Scientist: The target is the bacterial UPF0235 protein CO611_05900.

Target sequence: MRVLQLKVKPNARSQSLTEGEDGIWLAQLKSPPVDGKANAELIALLAKHFGCRKSDVQIKTGAGSRLKRVLLPE

Starting minibinder: SLSLAEQVLLLLARLLRLMARNPKAREEGYRFYRYARRKVMKMIKEGKPDDPENQEELKELYEIAKSMIEEYESQ

A model of the two together, with the target as the first chain:
Amino acid sequence: MRVLQLKVKPNARSQSLTEGEDGIWLAQLKSPPVDGKANAELIALLAKHFGCRKSDVQIKTGAGSRLKRVLLPE
Amino acid sequence: SLSLAEQVLLLLARLLRLMARNPKAREEGYRFYRYARRKVMKMIKEGKPDDPENQEELKELYEIAKSMIEEYESQ
């Protein structure tokens, strides 16, 4: 298991996921930041990018925040 | 009473001390410490820590720092 630190930018024109120089990732999401929609898109994006199941992705800290800690498989 | 920026800086100092005792925490803790310290110091240098956007970011940094401290202290 590893912890990924990332910042979410919701309501983006396009979806992207990039690693910053400081090791904090940036996730641009098309979804609005309401009713868990952005979090669901984030989980799907991370699962696809890291090749794991959506159920393996756990938001540890910051579920209602742009800055998050997320638990992933190695 | 402490400002939110001062509260975040105190949590970062506490995180640094916890990393000295918990090798598992050091890589994640160091990344966050560098990131958060840089953000807070920029706000202070620009004289704008009380701006609403900066206050929102400070709350986010506070939440992450507190969560990491709680995790590392629980062993």
């Amino acid at each position: 298991m590893r912890v990924l630190q990332l910042k979410v930018k919701p309501n983006a024109r396009s979806q992207s996921l990039t690693e910053g120089e400081d090791g904090i990732w940036l996730a641009q999401l098309k979804s609005p930041p309401v009713d868990g929609k952005a979090n669901a898109e984030l989980i799907a994006l991370l699962a696809k990018h890291f090749g794991c199941r959506k159920s393996d992705v756990q938001i540890k800290t910051g579920a209602g925040s742009r800055l998050k800690r997320v638990l992933l498989p190695e | 009473s402490l400002s939110l920026a001062e509260q975040v800086l105190l949590l970062l100092a506490r995180l640094l001390r916890l990393m000295a005792r918990n090798p598992k925490a050091r890589e994640e803790g160091y990344r966050f410490y560098r990131y958060a310290r840089r953000k807070v110091m920029k706000m202070i240098k620009e004289g704008k820590p009380d701006d609403p956007e900066n206050q929102e970011e400070l709350k986010e940094l506070y939440e992450i720092a507190k969560s990491m401290i709680e995790e590392y202290e629980s062993q």

All structures and binding outcomes discussed here are computed predictions, not measurements.

The first trial is R31L. The binder's R31, in helix 2, only grazes target Q5, D22 and G23. Does leucine give the target a stronger partner?

Colleague: No, a far weaker one is predicted, with no reliable placement. Perhaps positive charge matters near the target's acidic D22.

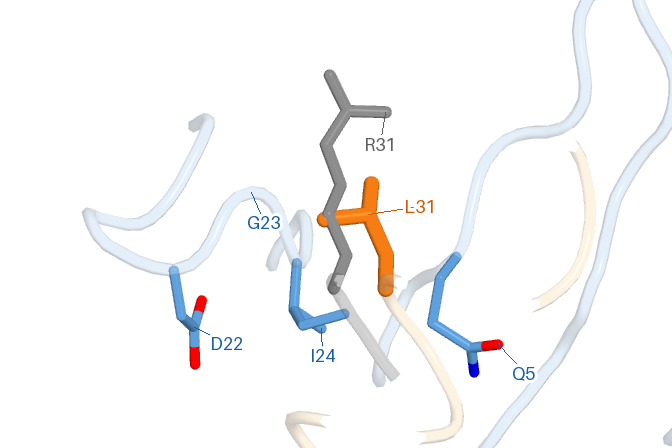
R31L beside target Q5, D22, G23 and I24, with the old side chain gray, the new one orange and target residues blue. Each close-up shows one of several predicted models, with close polar atoms joined by dashes; some don't hold up in repeat predictions, and the text doesn't count them.

Scientist: Binder Y35, also in helix 2, rests against target D22, I24 and L67. Would Y35D help or hurt?

Colleague: Hurt badly, in the prediction, and no clear binding arrangement emerges. Aspartate may be repelled by target D22.

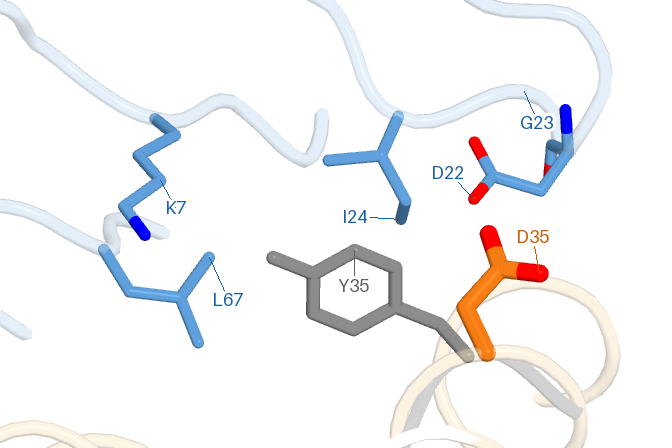
Y35D laid onto the earlier pose, near target D22, I24 and L67.

Scientist: In helix 3, binder E57 forms a salt bridge with target K7. Would you keep E57Q or drop it?

Colleague: Drop it; predicted binding suffers greatly, and the placement is uncertain. Glutamine is similar in size but neutral, which suggests the charge matters.

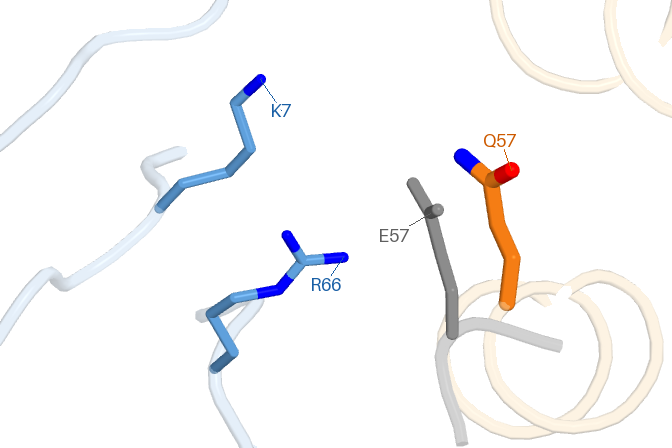
E57Q with target K7 and R66.

Scientist: Binder Q7, in helix 1, makes no lasting target contact. Is binding worse or better with Q7E?

Colleague: Better, as computed, so this becomes the current lead. The glutamate has no steady contact either. Elsewhere, binder E60 gains contact with target L67, and binder E56 loses its bridge to target R66. These shifts don't clearly explain the gain.

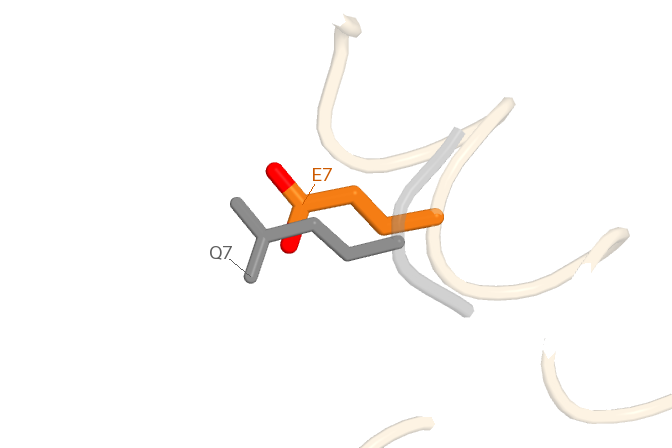
Q7E, with no target residue close enough to draw.

Scientist: E57W replaces the binder glutamate that pairs with target K7. Is that a stronger partner than the current lead?

Colleague: No, it is predicted to be much weaker. Tryptophan lies against target R66 and L67, but that apparently cannot replace the salt bridge.

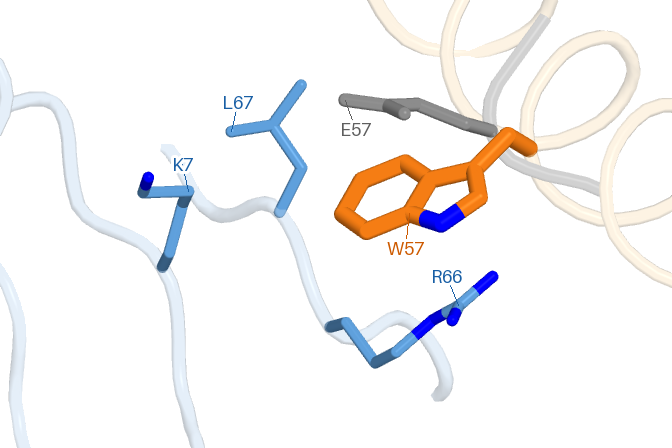
E57W with target K7, R66 and L67.

Scientist: Binder Y72, in helix 3, just brushes target R69. Would Y72N help or hurt?

Colleague: It hurts predicted binding severely, leaving no dependable pose. So slight a contact hardly explains that; asparagine might destabilize the helix.

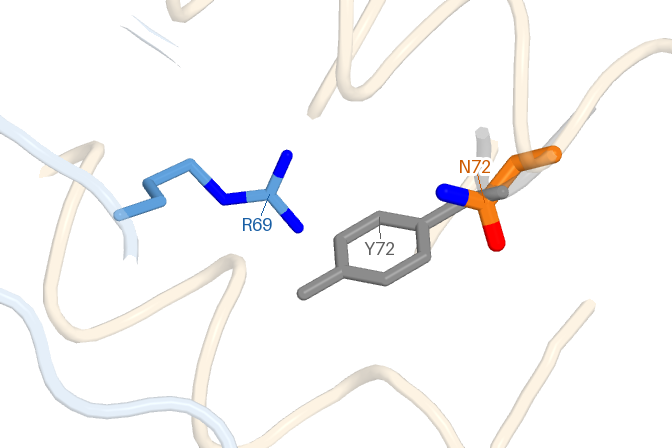
Y72N with target R69.

Scientist: Binder S67, in helix 3, sits against target T61 and hydrogen-bonds to it and R69. Keep S67E or drop it?

Colleague: Drop it; modelled binding falls sharply. Glutamate still touches T61 but loses both hydrogen bonds, and binder I64 loses contact with T61. The longer side chain may crowd this spot.

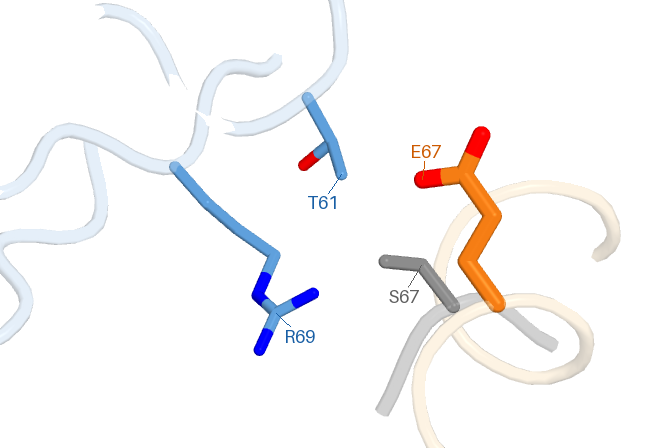
S67E with target T61 and R69.

Scientist: Binder R34, in helix 2, has only a glancing contact with target D22. Is binding worse or better with R34A?

Colleague: Worse, by prediction. Alanine makes no steady contact, binder R31 pairs with target E19, and binder E28 loses packing against target Q5. Positive charge near the target's acidic loop probably helps.

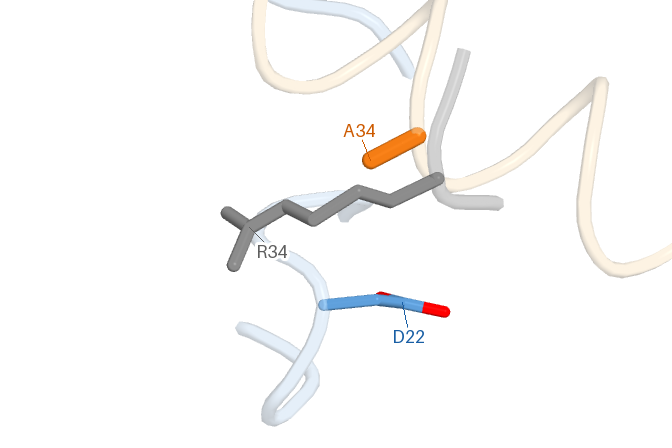
R34A with target D22.

Scientist: In the current lead, Y35 leans on target I24. Does Y35I make a stronger partner?

Colleague: No, a roughly equivalent one is predicted, so the current lead stays. Isoleucine meets target E21 and D22 in a different binding pose, so it may not be a direct substitute for tyrosine.

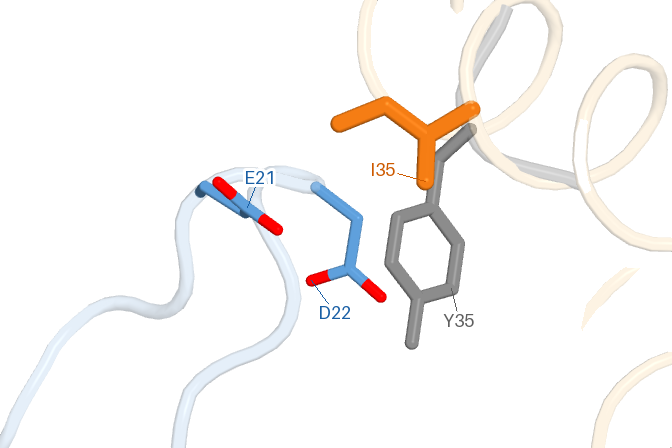
Y35I with target E21 and D22, the old binder laid onto the new pose.

Scientist: Would E57H help or hurt, at the binder's bridge to target K7?

Colleague: It is expected to hurt greatly, and no trustworthy pose appears. Histidine, like glutamine and tryptophan, lacks the negative charge this position seems to need.

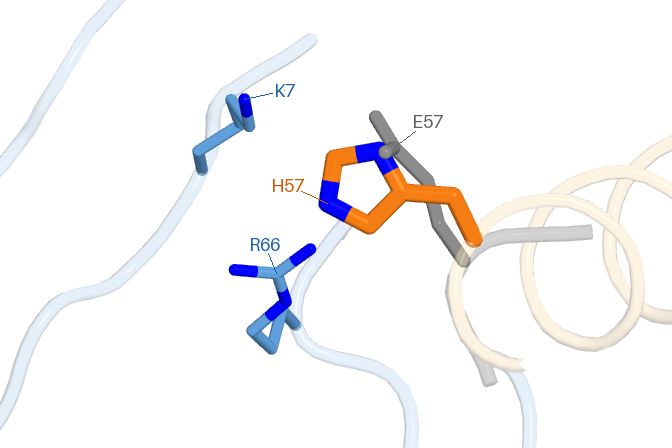
E57H with target K7 and R66.

Scientist: Y35F removes the hydroxyl from the binder tyrosine touching target I24. Keep that swap or drop it?

Colleague: Drop it; computed binding is far poorer. Phenylalanine contacts target I24 and L67, but binder E57 loses its bridge to target K7. The hydroxyl might support that pairing indirectly.

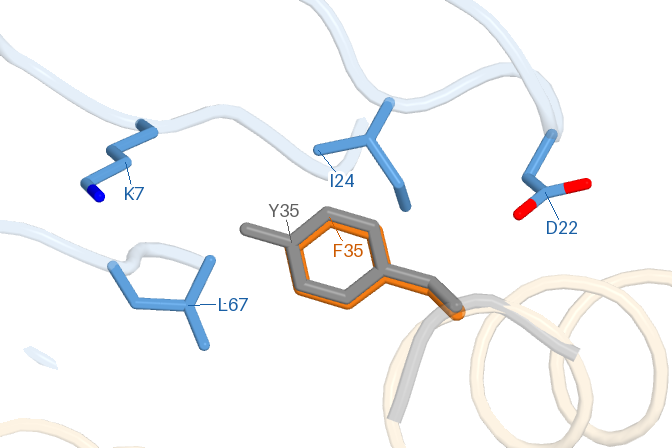
Y35F with target K7, D22, I24 and L67.

Scientist: Binder R31 now skims target Q5 and D22. Is binding worse or better with R31N?

Colleague: Much worse, as modelled. Asparagine touches target G23, while binder E28 loses its contacts with target Q5 and R69. A long, positive side chain may help hold E28 in place.

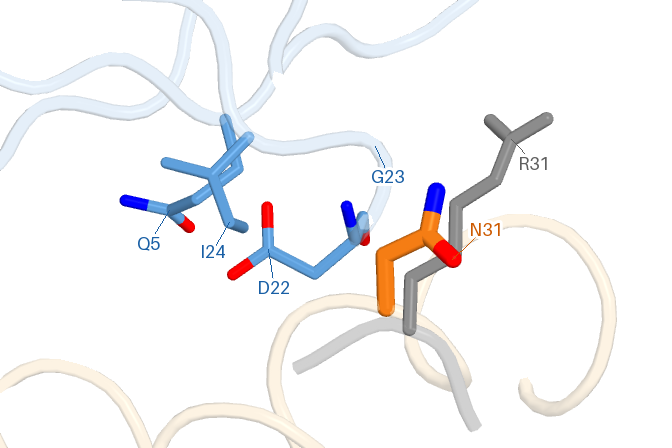
R31N with target Q5, D22, G23 and I24.

Scientist: Does Y35N, replacing the binder ring next to target I24, make a stronger partner?

Colleague: No, the prediction is far weaker, with no convincing placement. Like aspartate, asparagine may be too small and polar here, though phenylalanine suggests that bulk alone is insufficient.

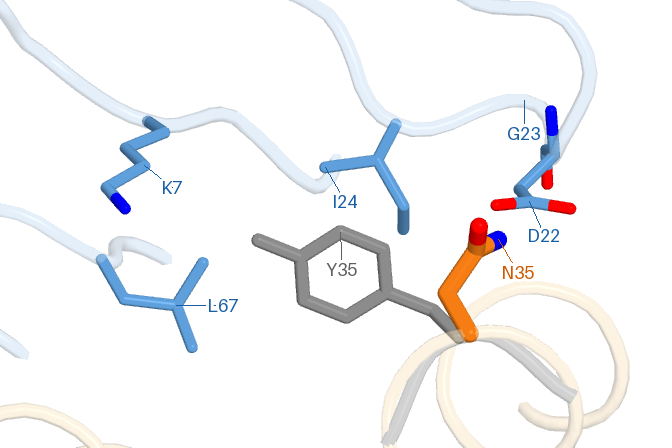
Y35N laid onto the earlier pose, near target D22, I24 and L67.

Scientist: Binder E28, in helix 2, lies against target V3 and Q5, hydrogen-bonds to Q5 and forms a salt bridge with R69. Would E28D help or hurt?

Colleague: Hurt heavily, by prediction, and the pose becomes uncertain. Aspartate keeps the charge but is one carbon shorter, so reach probably matters.

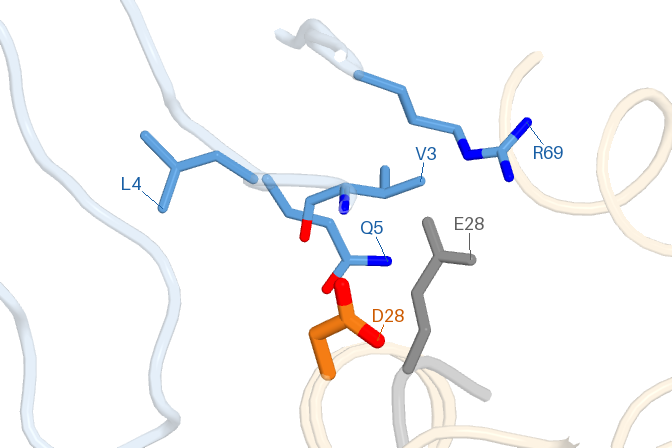
E28D laid onto the earlier pose, near target V3, Q5 and R69.

Scientist: Binder M68, in helix 3, rests on target R69. Keep M68L or drop it?

Colleague: Keep it; predicted binding improves, making Q7E/M68L the current lead. Leucine retains that contact, and binder R31 settles against target G23 and I24. The less flexible leucine may seat the helices better.

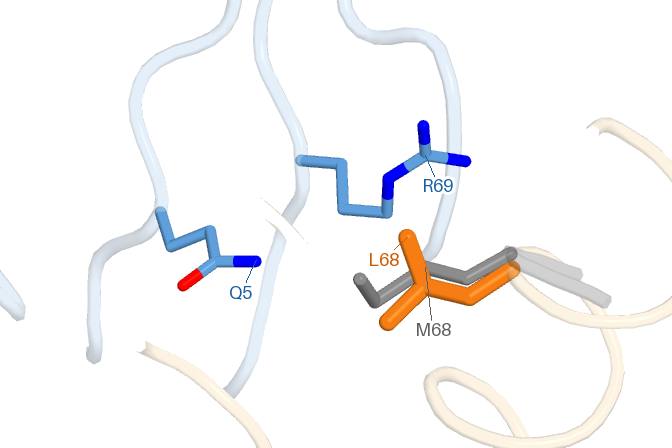
M68L with target Q5 and R69.

Scientist: Binder E28 still engages target V3, Q5 and R69. Is binding worse or better with E28L?

Colleague: Far worse, as computed, with no reliable arrangement. Leucine's side chain can form neither hydrogen bonds nor salt bridges. Taken with aspartate, this suggests that both charge and length count.

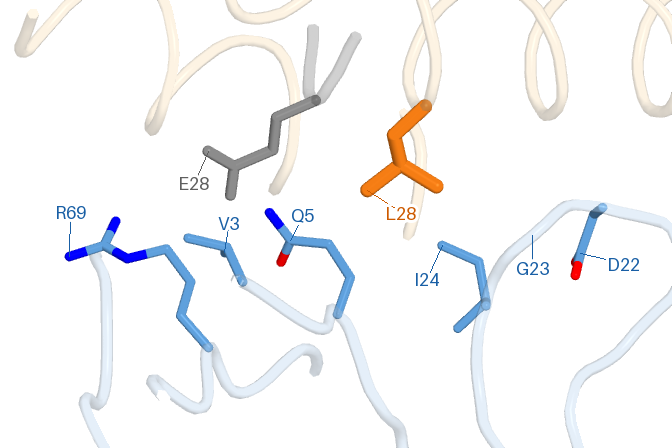
E28L with target V3, Q5 and R69.

Scientist: With binder R31 now against target G23 and I24, does R31K make a stronger partner?

Colleague: No, about an equal one in the prediction, so arginine stays. Lysine keeps only the G23 contact. Unlike leucine and asparagine, it is long and positive, which may be enough.

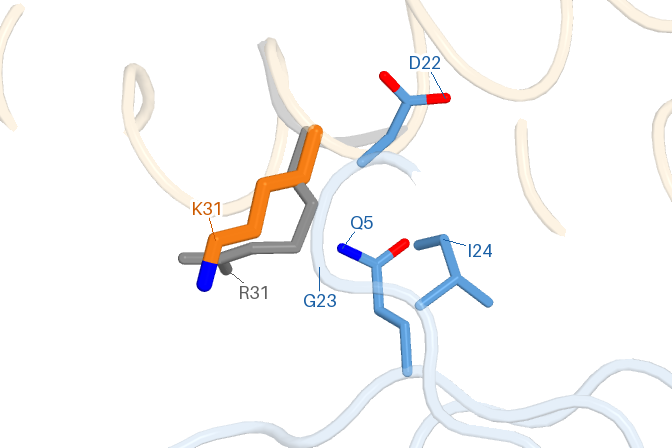
R31K with target Q5, D22, G23 and I24.

Scientist: Binder I64, in helix 3, sits on the target's strand residues T61, L67, K68 and R69. Would I64M help or hurt?

Colleague: Help, according to the prediction, so the swap joins the current lead. Methionine keeps all those contacts except T61. Binder E63 also leaves T61, and binder S67 loses both hydrogen bonds, so their loss alone probably doesn't explain S67E. Flexible methionine may fit the strands better, but the contacts don't account for the gain.

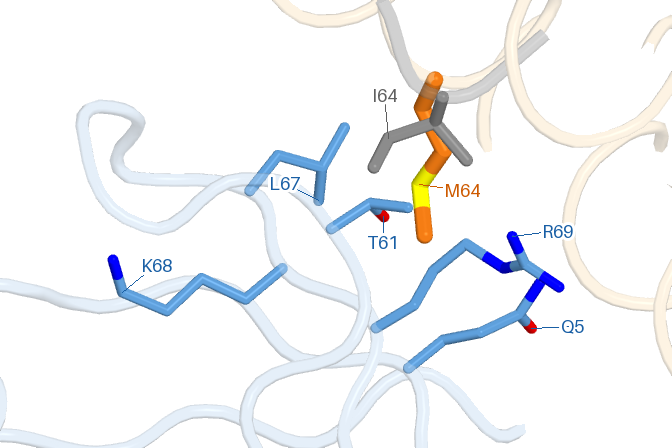
I64M with target T61, L67, K68 and R69.

Scientist: Which design is best overall?

Colleague: Q7E/I64M/M68L, which is predicted to bind far better than the start, through a confidently modelled interface.

Final sequence: SLSLAEEVLLLLARLLRLMARNPKAREEGYRFYRYARRKVMKMIKEGKPDDPENQEELKELYEMAKSLIEEYESQ

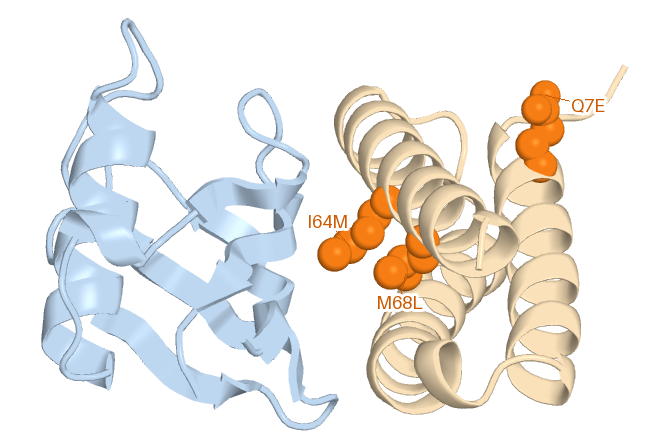
The final complex, with the target pale blue, the binder pale orange and the Q7E/I64M/M68L side chains as orange spheres.

Scientist: What does this target want from a binder?

Colleague: The predictions favor two helices that match its charges. Binder glutamates face the target's basic residues: E28 pairs with R69, E57 with K7, E53 and E60 with R66, and E71 with K60 and R69. Of these glutamates, only E28 and E57 are tested, and neither tolerates its swaps. Binder R34 and R38 meet target D22, while binder position 31 suits arginine or lysine.

For packing, the predictions favor methionine at binder position 64 and leucine at 68, both against target R69, with serine at 67 and tyrosines at 35 and 72. Isoleucine at 35 does about as well in another pose, and glutamate at 7 helps for unclear reasons.

They disfavor shortening binder E28, removing charge at 28, 31, 34 or 57, and placing glutamate at 67, asparagine at 72, or aspartate, asparagine or phenylalanine at 35. Even a residue that hardly reaches the target can be costly to replace.